Client: The target is a DUF4131 domain-containing protein from Thermodesulfobacteriales.

Target sequence: MKKLSLSILFLVLAAGAFWYMKHHGHKAYTVEEVLSQASALNGQRVCVRGTVRKPFSALVAGYFRLEGASGTSLHVITNGAVPQPETKTTVCGTFREAYRLGALSLPVIIVP

Starting minibinder: SLLSLSLEEAKRIAQALINAATAYIEYRKENKEEDGEDGEEAIEEAIDFIFIVAIFYKQYKALKKKLEESQ

Here is the predicted structure of the unmutated complex.
């Protein structure tokens, strides 16, 4: 009897953990969702989907804008590789709510 | 040649370009009503330019370091 209830508890926890991982581990944010939650996501690894605008690639770094459905853009810095322009893509990296670029402070995703 | 610039001179040029673009962005934001949607596009392109200047400086710095190591 008591051993059975402990087994049920482990099954419930395992099912809950599996369900949580399934619903959260594969979700990509929209650009608008990330920006609406910027302070909560600051410093965290996120994946964001959008349309690639104005990609630029050099040997040491790359840059592009990721545009959401509303036309709002999120700036992306890479280690050099950039996706094709005018394509829909998902980008994963560390989100910085207030990345400093000279006197500007703006949200950025930094791809390793 | 372009590689004749010192790292300090290259940094000052990059910073001057970024500062000028930043001032342009601030001006456009404060006068947005007058310029309409053309002003919004100009702001976005100026931000793109700032990132690109930062990348060019980073690449110049890496190239200078590599030339020093090959001597």
């Amino acid at each position: 009897m008591k051993k059975l209830s402990l087994s049920i508890l482990f099954l419930v926890l395992a099912a809950g953990a599996f369900w949580y991982m399934k619903h959260h581990g594969h979700k990509a944010y929209t650009v608008e969702e990330v920006l609406s939650q910027a302070s909560a996501l600051n410093g965290q690894r996120v994946c964001v989907r959008g349309t690639v605008r104005k990609p630029f690639s050099a040997l040491v770094a790359g840059y592009f804008r990721l545009e959401g459905a509303s036309g709002t853009s999120l700036h992306v810095i890479t280690n050099g590789a950039v996706p094709q322009p005018e394509t829909k893509t998902t980008v994963c990296g560390t989100f910085r709510e207030a990345y400093r670029l000279g006197a500007l402070s703006l949200p950025v995703i930094i791809v390793p | 040649s372009l590689l004749s610039l010192s790292l300090e001179e290259a940094k000052r040029i990059a910073q001057a370009l970024i500062n000028a673009a930043t001032a342009y962005i601030e001006y456009r934001k404060e006068n947005k009503e007058e310029d309409g949607e053309d002003g919004e596009e100009a702001i976005e392109e100026a931000i793109d330019f700032i990132f690109i200047v930062a990348i060019f400086y980073k690449q110049y710095k890496a190239l200078k370091k590599k030339l020093e190591e090959s001597q």

Consultant: Every structure and binding effect discussed here is a computed prediction, not a measurement.

Client: Estimate whether T22I+I52M in the binder improves, impairs or maintains binding.

Consultant: It likely improves binding. On the binder's first helix, T22 touches target L104, and isoleucine reaches target A103 as well. On the second helix, M52 lies against target F56, as I52 did. Replacing a hydroxyl with more hydrocarbon plausibly suits the nonpolar patch around L104, though either mutation could be responsible. Both are carried forward.

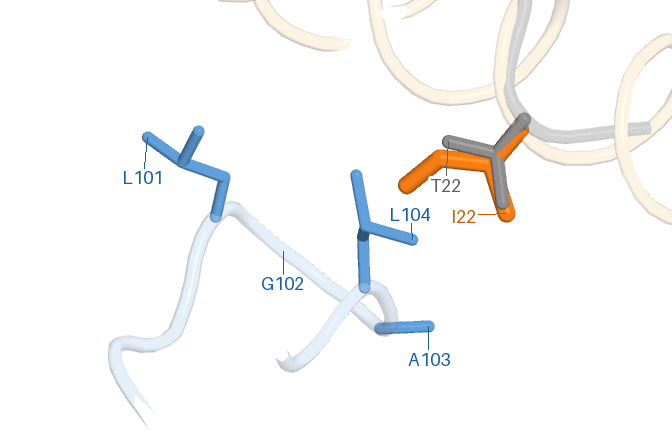
T22I near target A103 and L104, with the old side chain in gray, the new one in orange and target residues in blue. These views use one predicted model apiece and draw its polar contacts as dashes; only those that persist from model to model count as bonds in the text.

Client: Should I47Q+F51W be considered a gain-of-binding variant?

Consultant: No, it is predicted to lose a great deal against the best design so far. Binder F51, on the second helix, nestles among target Y63, H75, I77, L101 and L106. Tryptophan adds Y99 and V108 and hydrogen bonds to H75, while Q47 touches H75 as I47 did. The extra contacts don't explain the loss, but the larger ring may fit awkwardly, or glutamine may be too polar here.

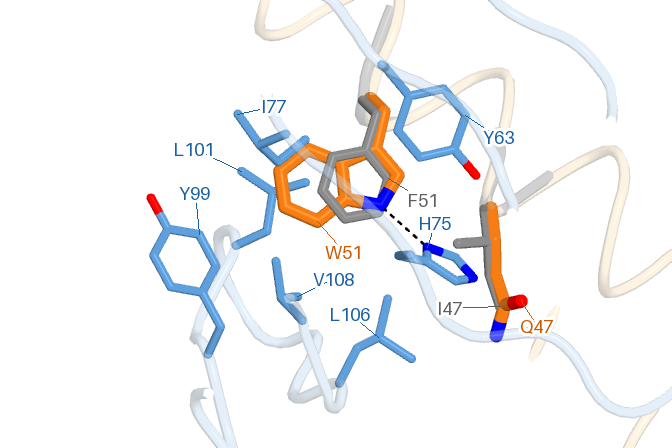
F51W and I47Q with target Y63, H75, I77, Y99, L101, L106 and V108.

Client: Could you help me understand how I55L+K58E affects recognition of the target?

Consultant: Recognition is expected to suffer badly. Leucine meets the same target residues as binder I55: F56, A61, G62 and Y63. However, E58 only grazes target V60, where lysine rested against it, and binder Q59 loses both its packing with V60 and its hydrogen bond to that backbone. The shorter glutamate or leucine's different branching may loosen the hold on this loop.

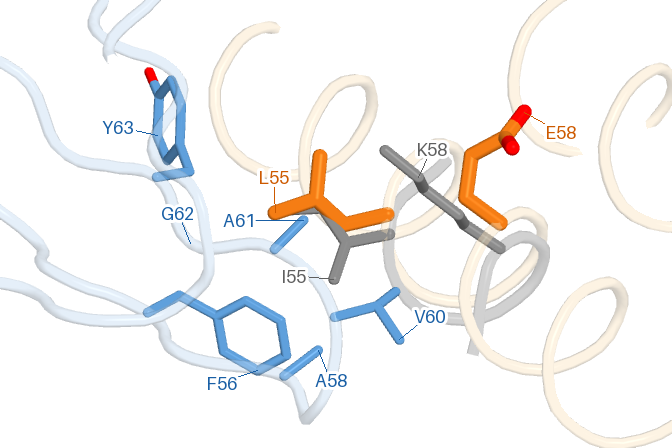
I55L and K58E beside target F56, V60, A61, G62 and Y63.

Client: How does E44L+F56L change affinity for the target?

Consultant: It probably raises it. Binder E44 forms a salt bridge with target R65. Leucine gives that up but stays against the arginine, whose hydrocarbon stem can suit a nonpolar neighbour, and binder E41 pairs with R65 in this design. Binder L56 keeps the contact with target F56, so an aromatic ring seems unnecessary there. Neither mutation can be credited alone, and both join T22I+I52M in the best design so far.

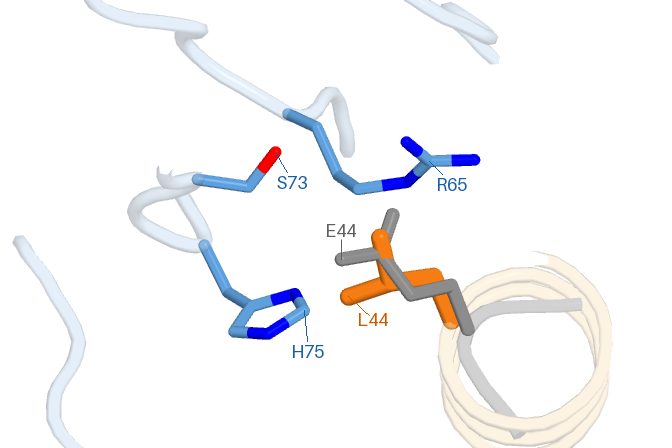
E44L near target R65, S73 and H75.

Client: Would you estimate that G39A+I55V improves, impairs or maintains binding?

Consultant: It likely impairs binding severely. Binder position 39 has no lasting contact with the target as either glycine or alanine. Valine, a carbon shorter than I55, still meets target F56, A61 and G62 but no longer reaches Y63, and binder E41 loses its salt bridge to R65. A poorer fit at 55 is plausible, though G39A could act indirectly.

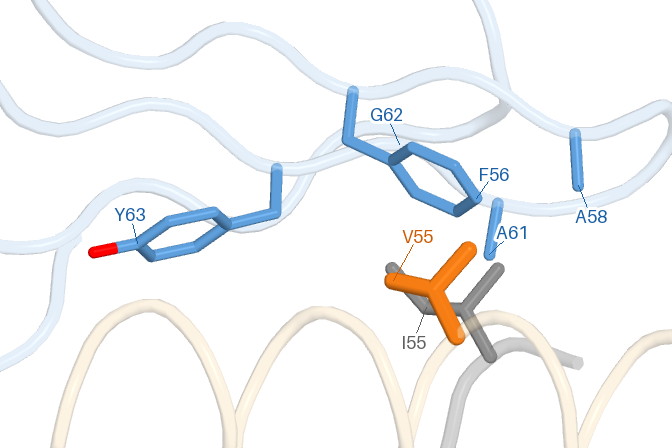
I55V with target F56, A61, G62 and Y63.

Client: Does K29E+I55F count as a gain-of-binding variant?

Consultant: No, the prediction is a large loss. Position 29, on the binder's first helix, stays clear of the target. F55 keeps the isoleucine's partners and adds target I77, but binder I47 parts from target L106 and binder Q59 lets go of V60. With contacts lost on both sides, I suspect the bulky ring disturbs how the helix sits.

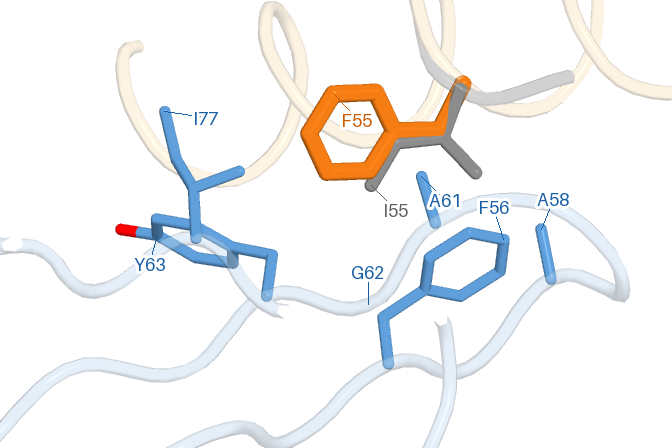
I55F with target F56, A61, G62, Y63 and I77.

Client: I wonder what F51Y+I55M does to recognition.

Consultant: Predicted recognition suffers greatly. The variant has no reliable placement on the target, so its contacts can't be read. In the best design so far, binder F51 and I55 sit a helical turn apart and both touch target Y63. Adding a hydroxyl to one and making the other long and flexible may spoil that shared fit.

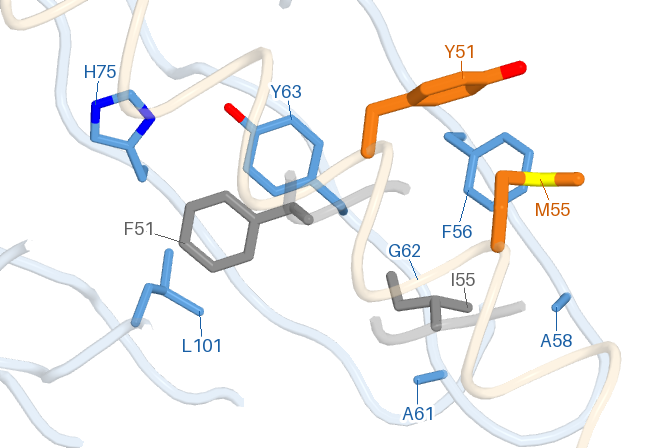
F51Y and I55M, overlaid on the earlier design's pose, near target F56, Y63, H75 and L101.

Client: What does E45I+Q59V do to affinity?

Consultant: It probably lowers it sharply. Binder E45 forms a salt bridge with target K54, while binder Q59 lies against target V60 and hydrogen bonds to the backbone of L59 and V60. Neither nonpolar replacement can make those bonds, and neither stays in contact. The binder shifts, and its K58 leaves V60 too. Losing polar anchors far apart along the helix may let it slide.

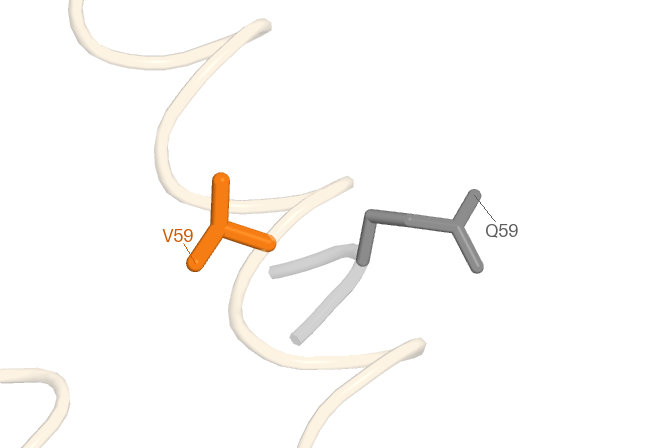
Q59V, with the earlier binder overlaid on the new pose and no target residue near enough to draw.

Client: Estimate the effect of L44I+F51V: is binding improved, impaired or maintained?

Consultant: It is likely much impaired, and no dependable binding arrangement emerges. Binder L44 had rested against target R65, and F51 had filled the pocket lined by target Y63, H75, I77, Y99, L101 and L106. Valine is presumably too small to span that space. Both replacements also branch close to the backbone, which tends to suit a helix less well.

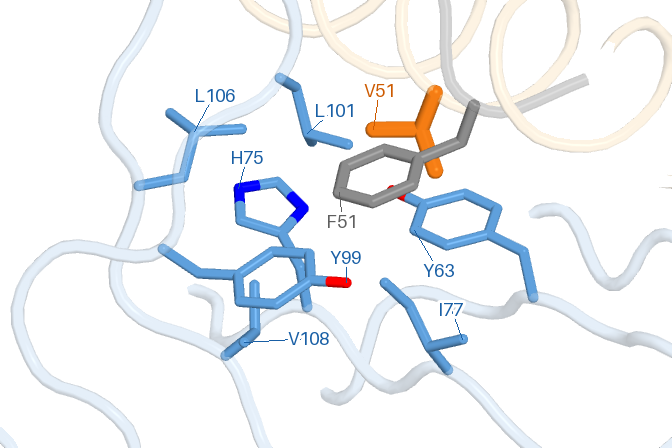
F51V with target Y63, H75, I77, Y99, L101, L106 and V108.

Client: Should I regard I47F+F51L as a gain-of-binding variant?

Consultant: No, computed binding falls steeply. Binder L51 retains target Y63, H75, I77 and L101 but misses Y99 and L106. F47 keeps L106 and trades H75 for L101 and L104. Binder D48 gains a hydrogen bond to target H75 and loses touch with K54. A ring at 47 apparently cannot stand in for one at 51, and may bring its own strain.

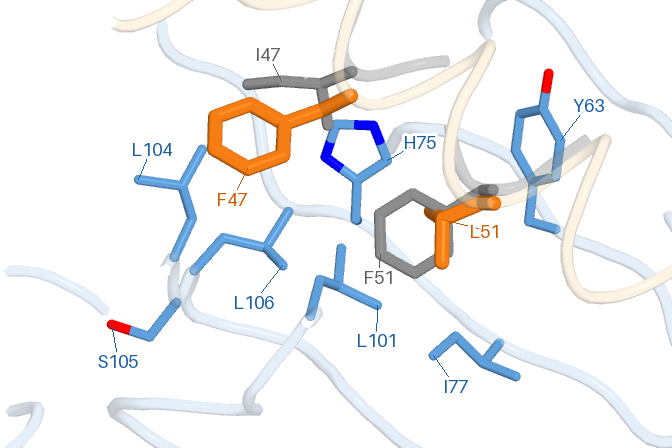
F51L and I47F with target Y63, H75, I77, L101, L104 and L106.

Client: Help me understand how well the binder recognises the target with E45F+I47L.

Consultant: Recognition is predicted to suffer, though more moderately. Binder F45 gives up the salt bridge to target K54 and finds no new partner, and the E41 bridge to target R65 also goes. L47 touches target H75 and L106 as isoleucine did, while binder F51 picks up V108. The lost charge pairs or the altered shape at 47 could be responsible.

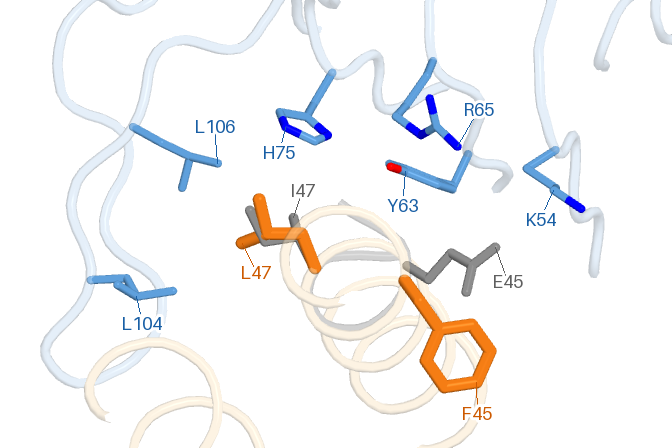
I47L and E45F near target K54, R65, H75 and L106.

Client: How does M52W+L56Y change affinity?

Consultant: It probably lowers it a great deal, and the binder cannot be placed with any certainty. In the best design so far, binder M52 and L56 both lean against target F56. Large rings on neighbouring helical turns may crowd that residue or each other. The starting binder has phenylalanine at 56, so a ring there does not by itself prevent docking in the models.

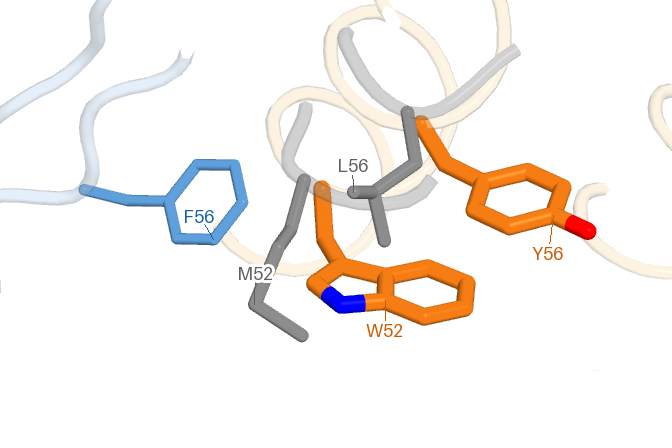
M52W and L56Y, overlaid on the earlier design's pose, beside target F56.

Client: Is E45W+A62M likely to improve, impair or maintain binding?

Consultant: It likely maintains binding, and the best design so far stays unchanged. Binder W45 loses the salt bridge to target K54, and the E41 bridge to R65 disappears. M62 settles against target V60, which alanine only brushed, while binder K58 loses that contact. Either methionine compensates or these bridges matter little. That suggests Q59V contributes to the loss with E45I+Q59V, and I47L may contribute with E45F+I47L.

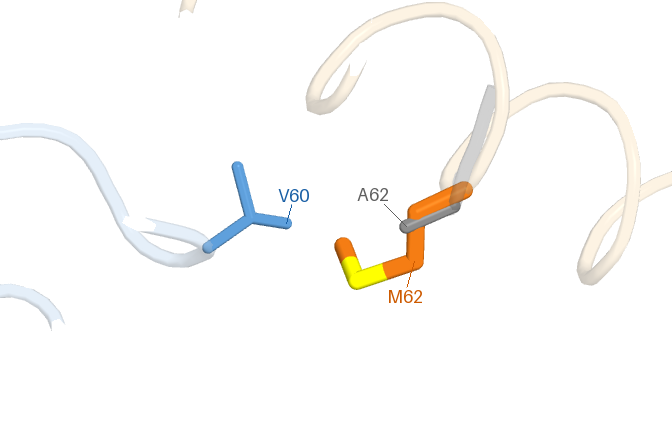
A62M beside target V60.

Client: Would E41P+I50T be a gain-of-binding variant?

Consultant: No, the predicted effect is about neutral, so it is not kept. Proline removes binder E41's salt bridge to target R65, while T50 touches target L101 as I50 did. Binder D48 still pairs with R65, which may make E41 dispensable. Position 50 seems to tolerate a smaller, more polar side chain.

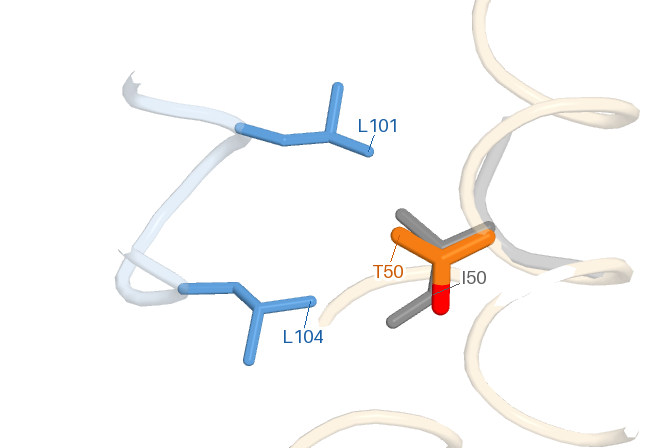
I50T near target L101 and L104.

Client: I wonder how K29R+F51H affects recognition.

Consultant: Recognition is expected to suffer heavily, with no trustworthy pose to inspect. Binder K29 lies away from the target, and arginine preserves its charge, so suspicion falls on F51H. Histidine is smaller and more polar than phenylalanine, probably a poor match for a pocket lined largely by the target's aromatic and aliphatic side chains.

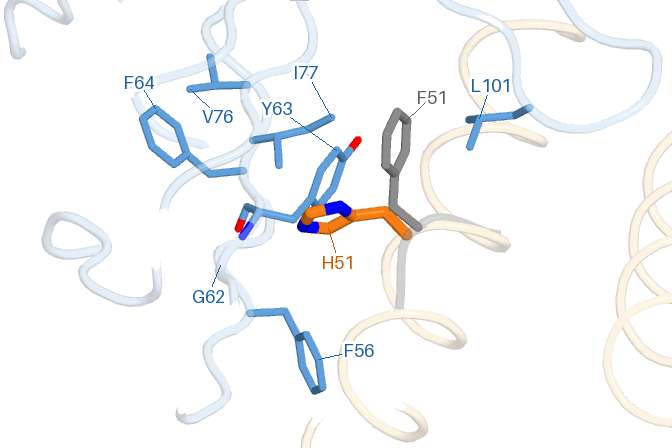
F51H, overlaid on the earlier design's pose, near target F56, Y63, I77 and L101.

Client: How does I47L+F51Y change affinity for the target?

Consultant: It probably lowers it greatly, and the binder's position is again uncertain. Binder I47 had touched target H75 and L106, beside the pocket holding F51. The other variant containing I47L keeps its pose, whereas neither variant with F51Y docks convincingly. That points toward the tyrosine, whose hydroxyl may lack room or a bonding partner.

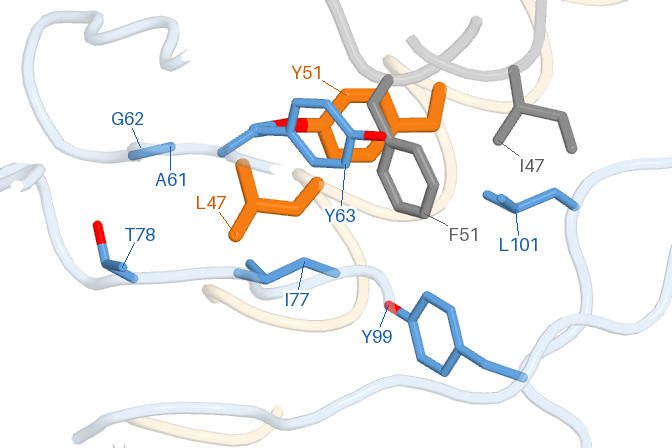
F51Y and I47L with target Y63, I77, Y99 and L101.

Client: Which design is best overall?

Consultant: The one carrying T22I+E44L+I52M+F56L. It is predicted to bind far better than the starting design, with a confidently modelled interface.

Its sequence: SLLSLSLEEAKRIAQALINAAIAYIEYRKENKEEDGEDGEEAILEAIDFIFMVAILYKQYKALKKKLEESQ

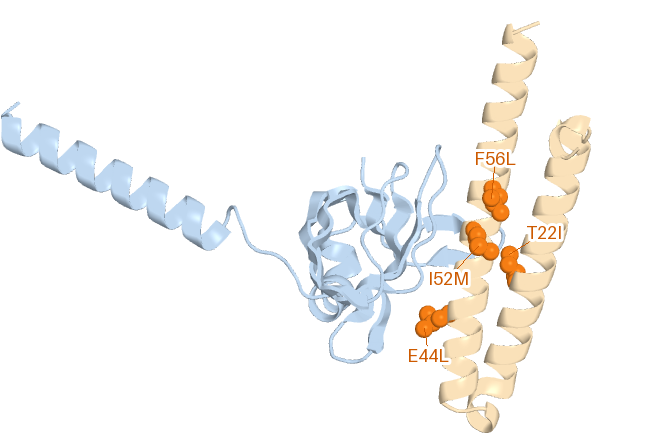
The whole final complex, with the target in pale blue, the binder in pale orange and side chains that differ from the start as orange spheres.

Client: What does this target want from a binder?

Consultant: The predictions favor a helix carrying phenylalanine at 51, in the pocket around target Y63, I77, L101 and L106, and isoleucine at 55, against target F56 through Y63. Every variant altering either fares far worse, although each includes another mutation.

Around that core, they favor nonpolar binder side chains of moderate size: I22 by target L104, L44 by R65, I47 by H75 and L106, and M52 and L56 by F56. They also favor keeping binder Q59 for its backbone hydrogen bonds to the target's L59 and V60, with binder K58 alongside. Binder D48 bonds to target Y63 and R65, but no variant tests it. Binder positions 41, 45, 50 and 62 look more forgiving.

The predictions argue against larger, smaller or more polar residues at 51, reshaping 55, and bulky rings at 52 and 56 together. Shape appears to matter more here than simply touching more of the target.